The target is a carboxymuconolactone decarboxylase family protein from Nonomuraea, or possibly one domain of it. Its site is a helical surface where a tryptophan and several small residues lie between charged and polar side chains. The binder is a 123-residue nanobody, numbered sequentially rather than by an antibody scheme.

Target sequence: MTEMHFADLWSRDSLSFRDRRLLLLGLFVGQGGLDEEIAVQLDAALRAGELSVEEARELVAFLTHYAGWARGARLNAQLENLVDGLSQG

Starting nanobody: QVQLQESGGGLVQAGGSLRVSCAASGRLSSRYVVAWFRQAPGKEREFLAAMINPRLTNYGDSVRGRFTISRDYAKNSVDLQLDGLRPEDTAVYYCAAGVIVPSPDNPEDYDYWGQGTQVTVSS

Computed backbone of the complex, before any changes:
Amino acid sequence: MTEMHFADLWSRDSLSFRDRRLLLLGLFVGQGGLDEEIAVQLDAALRAGELSVEEARELVAFLTHYAGWARGARLNAQLENLVDGLSQG
Amino acid sequence: QVQLQESGGGLVQAGGSLRVSCAASGRLSSRYVVAWFRQAPGKEREFLAAMINPRLTNYGDSVRGRFTISRDYAKNSVDLQLDGLRPEDTAVYYCAAGVIVPSPDNPEDYDYWGQGTQVTVSS
């Protein structure tokens, strides 16, 4: 996929950037084995201010109820790793 | 490396309350799943409670509604409040932590363990 394709899709306004991040995170956690893709979306959402840290922690709890404890624990580890990186700089 | 140490055990009357605490020597950051187990003589280790974060906890059926797991990130500690204690709650209480914990109630999924603290409930 090209940068033009991503930019065009993400420039539409029928769904917010935040809405799209939440959809992708739900999809990727639900599929499993997509740790790199999850990390990219979480990092982007946190850096852009689309999700607060507290909202992301709520997302972990929410998705765990649907995707199961194992995937929830993995998502939590990824999120908190990124949160630690934000406090460094 | 995280090293865990439990405290707060002791003798308590049936119906009483006790708080056991788990202090960590290394930083027990938010990425750790934390848990409490117990083991009575001659029995297998029993799951009591686990926490991914304060919004997501899991409790063993025998203690649901009586025990409460909590975590103080600033003090680097994990606590278990034990209410409505019964003689059958007599055991050594262990805290545990791990990063990837597929099953909250499987002791093998936790990487770090304390040495345990004895809780004795008299009738």

Initially, the nanobody's CDR2 and CDR3 loops gather around target Trp69, while CDR1 reaches target Asn76, Glu80 and Asp84. Each step edits the best design so far, called the reference. All structures and binding effects here are computed, and only experiments could confirm them.

## Step 1: CDR1 and CDR2

The combination p.Arg27Leu/p.Ser29Lys/p.Ile52Val/p.Asn53Lys is expected to reduce affinity. In the reference, binder Arg27 forms a salt bridge with target Asp84, which Ser29 grazes. Binder Ile52 packs against target Trp69, Ala73 and Asn76, and Asn53 hydrogen-bonds to the backbone of target Arg57. The variant has no reliable placement, and the fault cannot be assigned to one edit.

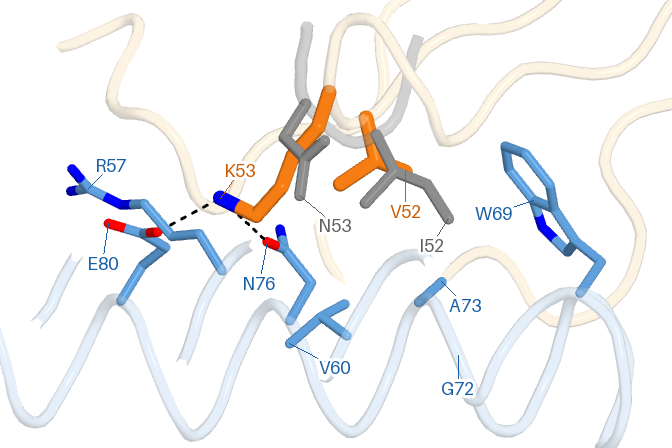
The p.Ile52Val/p.Asn53Lys edits near target Arg57, Trp69 and Asn76, with old side chains gray, new ones orange and target residues blue. Here and below, any dashes link polar atoms that lie close in one sampled model; some don't hold up in repeat predictions, and the text doesn't count them.

## Step 2: position 55

With p.Arg55Gly in CDR2, the design scores level with the reference. Salt bridges to target Glu54 and Glu58 give way to a faint touch on target Ala61. Binder Arg31 also loses its bridge to target Asp84, but binder Ser30, Arg31 and Val33 gain contacts with target Glu80, Ala77 and Ala73, respectively. These may compensate, or the bridges may contribute little. The edit is not kept.

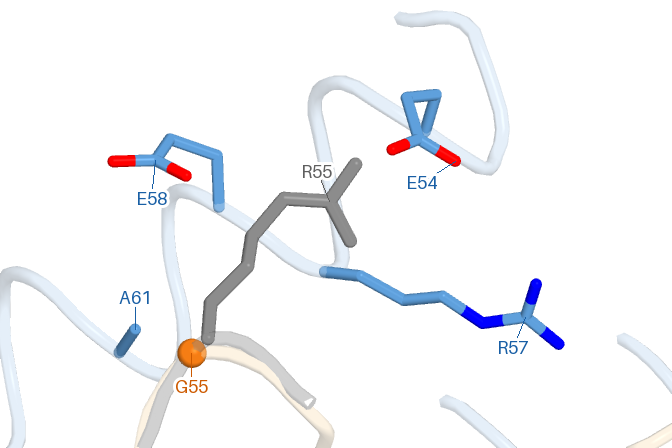
Binder edit p.Arg55Gly beside target Glu54, Glu58 and Ala61.

## Step 3: position 56

The p.Leu56Val variant is predicted to bind more tightly and becomes the reference. Both side chains pack from CDR2 against target Ala61 and Thr64, so no new partner explains the gain. The shorter, less flexible valine may fit more easily against these small helix residues.

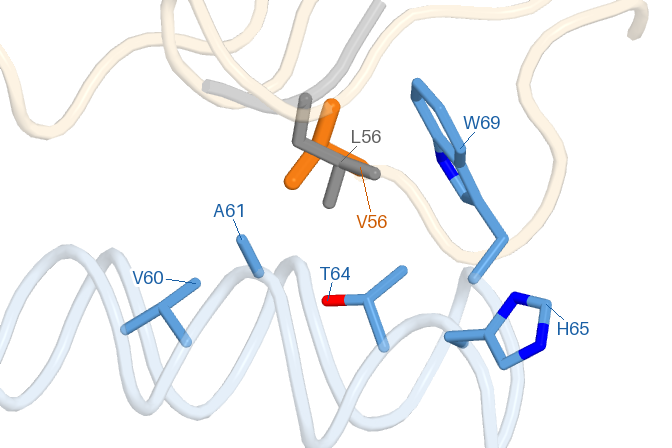
Binder edit p.Leu56Val facing target Ala61 and Thr64.

## Step 4: position 102

In CDR3, p.Pro102Arg leaves predicted affinity about the same. Proline skims target Trp69 and Ala70, whereas arginine packs on Ala70. Binder Val33 gains contact with target Trp69 and Ala73, and binder Val56 with Trp69, but binder Val101 loses its backbone hydrogen bond to that tryptophan. The exchange appears even, and the reference stands.

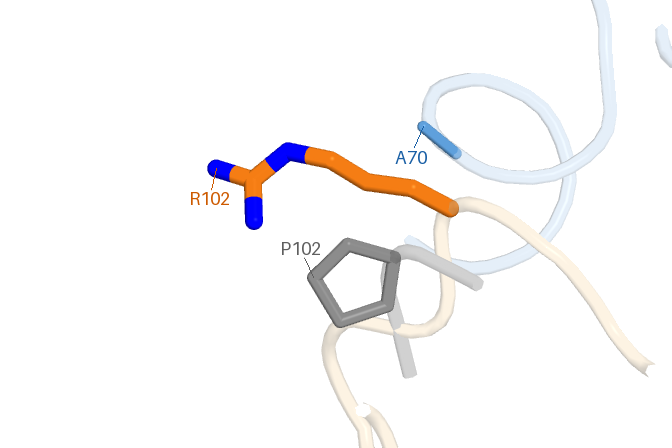
Binder edit p.Pro102Arg next to target Ala70.

## Step 5: threonine at 52

The modelled interface deteriorates sharply with p.Ile52Thr. In the current reference, this CDR2 isoleucine covers target Trp69, Gly72, Ala73 and Asn76; with threonine, no dependable pose emerges. Glycine and alanine leave room on a helix face, which a smaller, more polar side chain probably fills poorly.

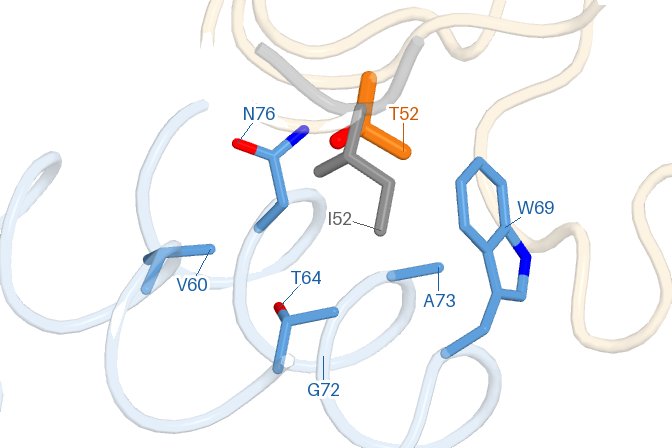
Binder edit p.Ile52Thr among target Trp69, Gly72, Ala73 and Asn76.

## Step 6: valine at 52

On its own, p.Ile52Val scores far below the reference. Valine preserves the branching and hydrophobicity of isoleucine with one carbon fewer, yet the binder no longer settles convincingly on the target. Hydrophobicity alone thus seems insufficient, and this patch may need isoleucine's full reach.

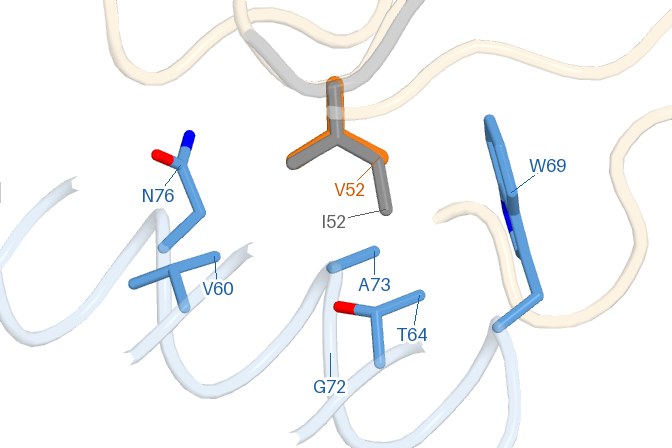
Binder edit p.Ile52Val with target Trp69, Gly72, Ala73 and Asn76.

## Step 7: CDR1 and CDR3

Together, p.Arg27Ile/p.Ser29Asn/p.Arg31Val/p.Pro102Val are inferior by the score. None of the three new CDR1 residues keeps a steady contact, so Arg27's salt bridge to target Asp84 and Arg31's hydrogen bond to target Asn81 disappear. Binder Val102, like proline, only brushes target Trp69 and Ala70, and Val101 loses its backbone bond. New contacts from binder Val33 and Val56 to Trp69, and from Asn53 to target Asn76, do not compensate. Removing two positive charges near an acidic patch is a plausible cause, though not an isolated one.

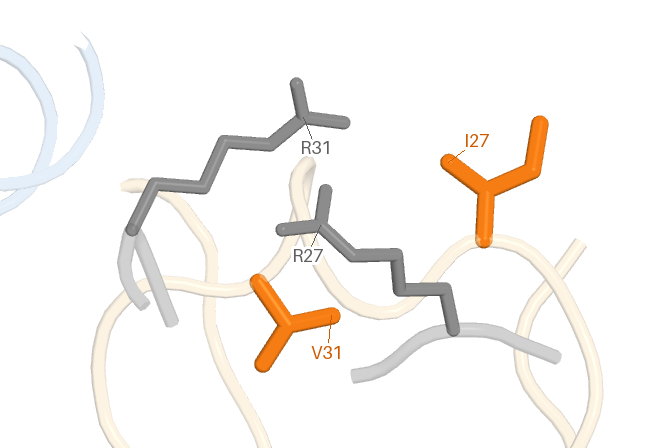
Binder edits p.Arg27Ile/p.Arg31Val, with the old binder laid onto the new pose and no target residue near enough to draw.

## Step 8: threonine at 102

The score is essentially unmoved by p.Pro102Thr, which is not adopted. Threonine meets target Trp69 and Ala70 as lightly as proline does. Binder Val101 again loses its backbone bond, while binder Val56 gains packing on Trp69 and framework Tyr73 on target Arg57. Position 102 appears tolerant.

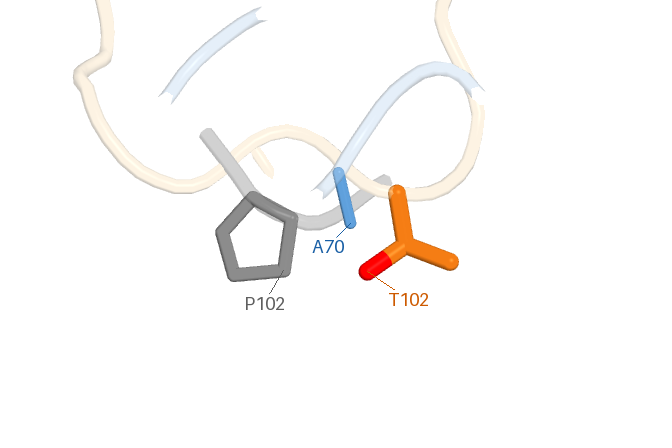
Binder edit p.Pro102Thr alongside target Ala70.

## Step 9: alanine at 104

No clear change in affinity is expected from p.Pro104Ala, so proline stays. Both residues pack from CDR3 against target Trp69, suggesting that a small nonpolar surface is enough here, even without proline's ring.

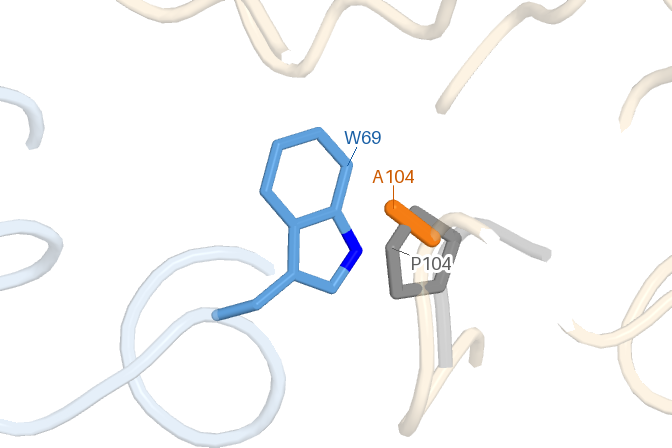
Binder edit p.Pro104Ala against target Trp69.

## Step 10: aspartate at 52

The p.Ile52Asp variant is predicted to bind much more weakly. No credible pose replaces isoleucine's packing across target Trp69, Gly72, Ala73 and Asn76. Like threonine and valine, aspartate offers less nonpolar surface, and burying its charge would probably add a further cost.

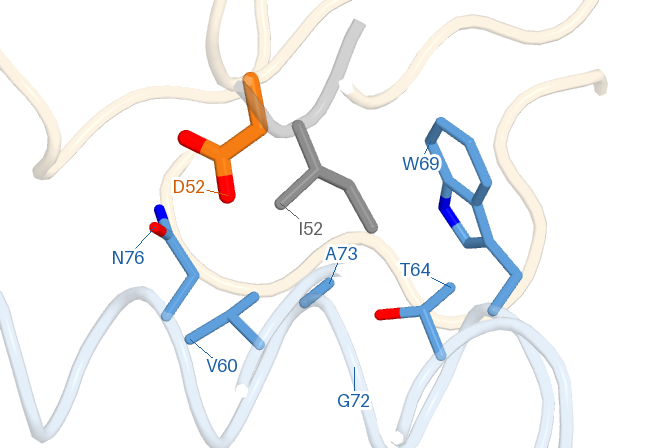
The p.Ile52Asp variant laid onto the earlier design's pose, near target Trp69, Gly72, Ala73 and Asn76.

## Step 11: tyrosine at 50

Introducing p.Ala50Tyr in CDR2 is expected to reduce affinity greatly. Alanine's methyl group lies against target Trp69, while the tyrosine variant cannot be placed with confidence. Aromatic rings can stack well, but there is probably no space for another here.

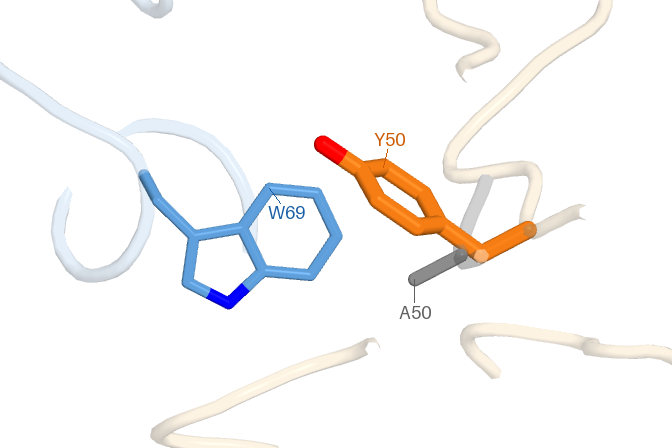
Binder edit p.Ala50Tyr beside target Trp69.

## Step 12: valine at 104

With p.Pro104Val, the modelled interface deteriorates. Valine still packs on target Trp69, but binder Val101 loses its backbone hydrogen bond to that residue. The same loss is tolerated in steps 4 and 8, where new packing accompanies it. Branched valine may disturb the loop in a way that proline and alanine do not.

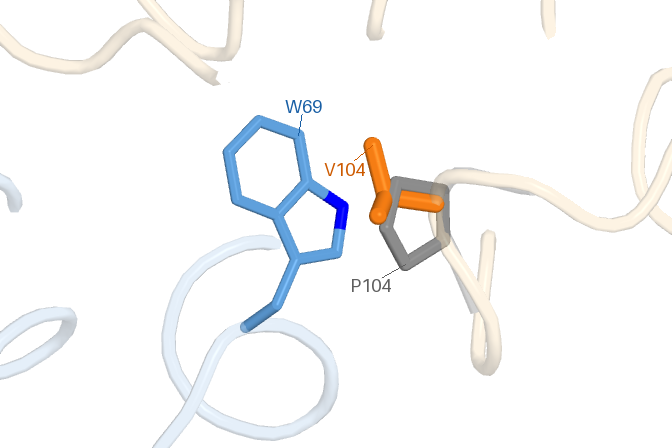
Binder edit p.Pro104Val next to target Trp69.

## Step 13: position 53

The CDR2 edit p.Asn53Gln scores on a par with the reference and is set aside. The longer amide keeps the hydrogen bond to the backbone of target Arg57, so either length seems workable. Binder Val33 gains packing on target Trp69 as binder Arg55 loses its bridge to target Glu54.

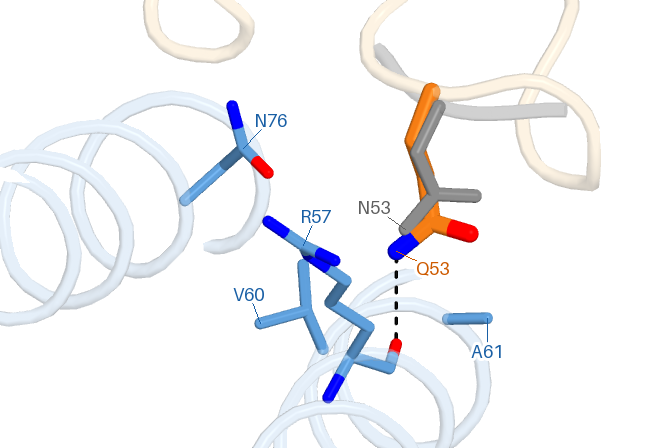
Binder edit p.Asn53Gln near target Arg57, Val60 and Ala61.

## Step 14: position 99

Predicted binding holds steady with p.Val99Leu in CDR3, and valine is retained. Both residues only graze target Ala77, so the added carbon apparently finds little to pack against.

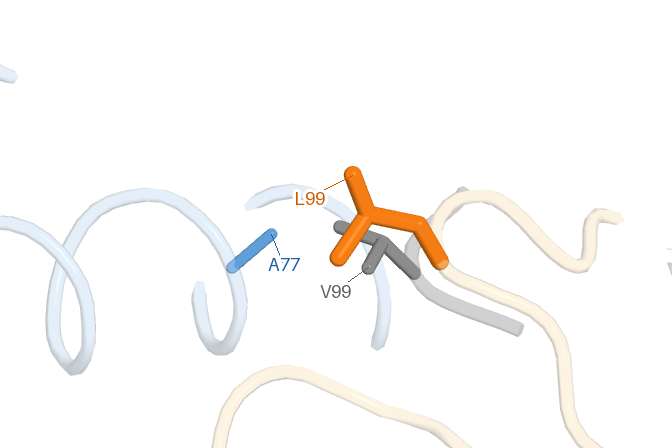
Binder edit p.Val99Leu by target Ala77.

## Step 15: valine at 50

By the score, p.Ala50Val is far inferior. Valine still packs on target Trp69, and binder Val33 and Val56 even gain contacts with target Ala73 and Trp69, respectively. The contacts do not explain the drop. Taken with the tyrosine result, it suggests that added bulk strains the fit around the tryptophan.

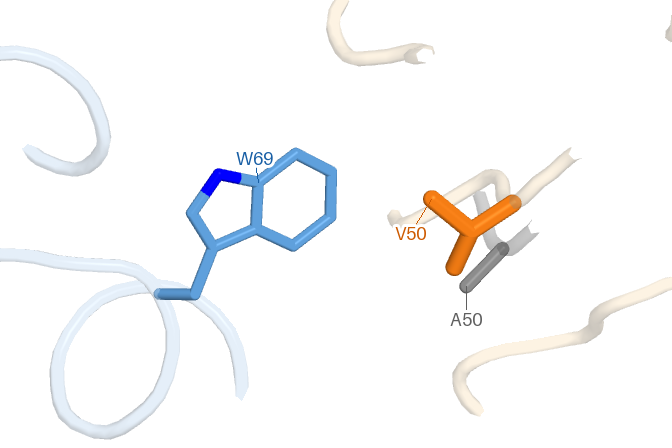
Binder edit p.Ala50Val facing target Trp69.

## Step 16: all three loops

The set p.Arg31Lys/p.Arg55Gly/p.Ile100Val/p.Pro102Arg is expected to enhance affinity, and all four edits enter the reference. Binder position 31 trades a hydrogen bond with target Asn81 for packing on target Ala77. Gly55 gives up two salt bridges and skims target Ala61 and His65, while Val100 loses a slight touch on target Arg74. Binder Arg102 packs on target Ala70, with the same Val33 and Val56 gains and Val101 loss as in step 4. The edits at 55 and 102 are neutral alone on earlier references, and the other two are untested singly, so no one edit earns the credit.

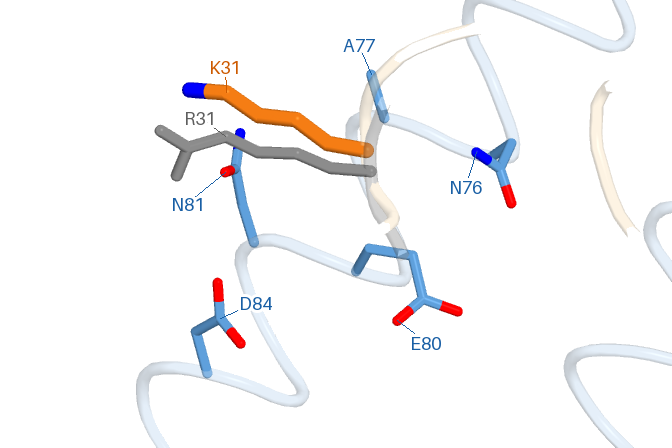
Binder edit p.Arg31Lys near target Ala77, Glu80, Asn81 and Asp84.

## Step 17: position 28

Making p.Leu28Ile in CDR1 has no appreciable effect on the score, and leucine remains. Neither isomer touches the target steadily, which may explain why moving the branch matters so little.

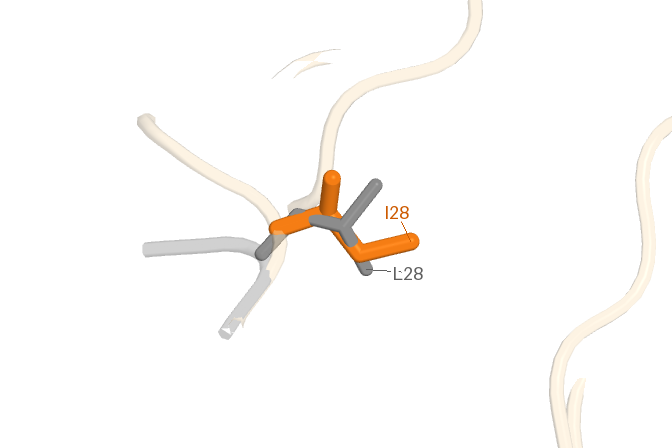
Binder edit p.Leu28Ile, with no target residue close enough to draw.

## Step 18: position 29

The modelled interface improves with p.Ser29Leu, which is carried forward. Serine grazes target Asp84, while leucine makes no steady contact itself. Instead, binder Leu28 now packs on Asp84, and binder Lys31 shifts from target Ala77 to pack against and hydrogen-bond with target Asn81. The benefit is probably indirect, through repositioning of CDR1.

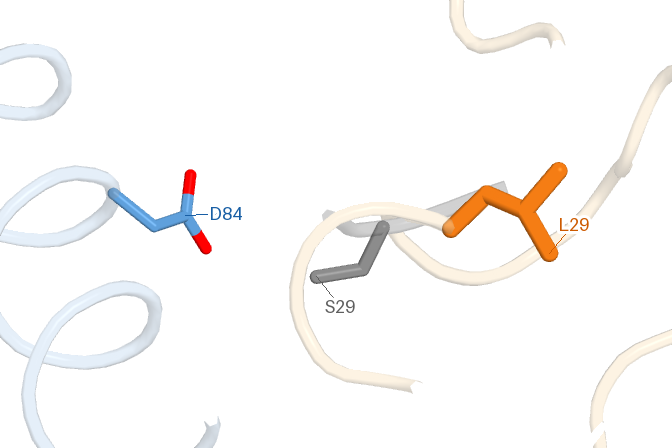
Binder edit p.Ser29Leu near target Asp84.

## The resulting design

The best design carries p.Ser29Leu/p.Arg31Lys/p.Arg55Gly/p.Leu56Val/p.Ile100Val/p.Pro102Arg. It scores far above the starting nanobody, although its interface is modelled with only moderate confidence.

Final nanobody: QVQLQESGGGLVQAGGSLRVSCAASGRLLSKYVVAWFRQAPGKEREFLAAMINPGVTNYGDSVRGRFTISRDYAKNSVDLQLDGLRPEDTAVYYCAAGVVVRSPDNPEDYDYWGQGTQVTVSS

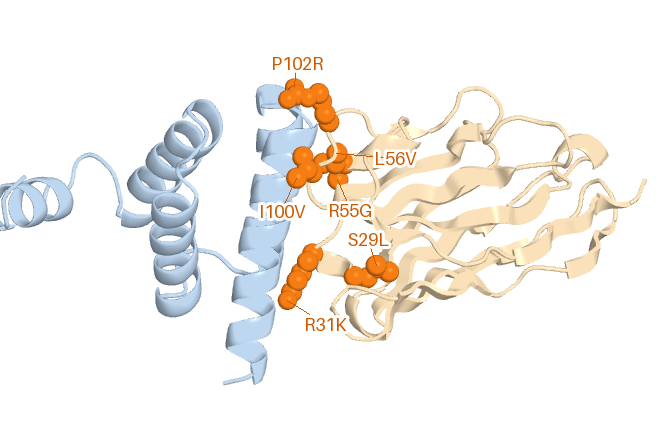
The final complex, with the target pale blue, the binder pale orange and side chains that differ from the start as orange spheres.

## What the target wants

The predictions favor a close fit around target Trp69, supplied by binder Val33, Ala50, Ile52, Val56, Asn58 and Pro104. Among the residues tried, they call for isoleucine at 52 to span target Trp69, Gly72, Ala73 and Asn76, and alanine at 50. They prefer valine to leucine at 56, against target Ala61 and Thr64, and accept proline or alanine at 104.

Polar contacts flank this core. The favored design has an amide at binder position 53 bonding to the backbone of target Arg57, Ser30 bonding to target Asn76 and Glu80, and Lys31 engaging target Asn81 and Asp84. Leucine at 29 seems to help arrange CDR1, while binder Val101 and Arg102 meet target Ala70 through backbone bonding and packing, respectively.

The predictions argue against shorter or polar residues at binder position 52, added bulk at 50, valine at 104 and, less certainly, removing both positive charges at 27 and 31. Positions 55 and 102 allow more freedom, and the salt bridges from 55 appear dispensable.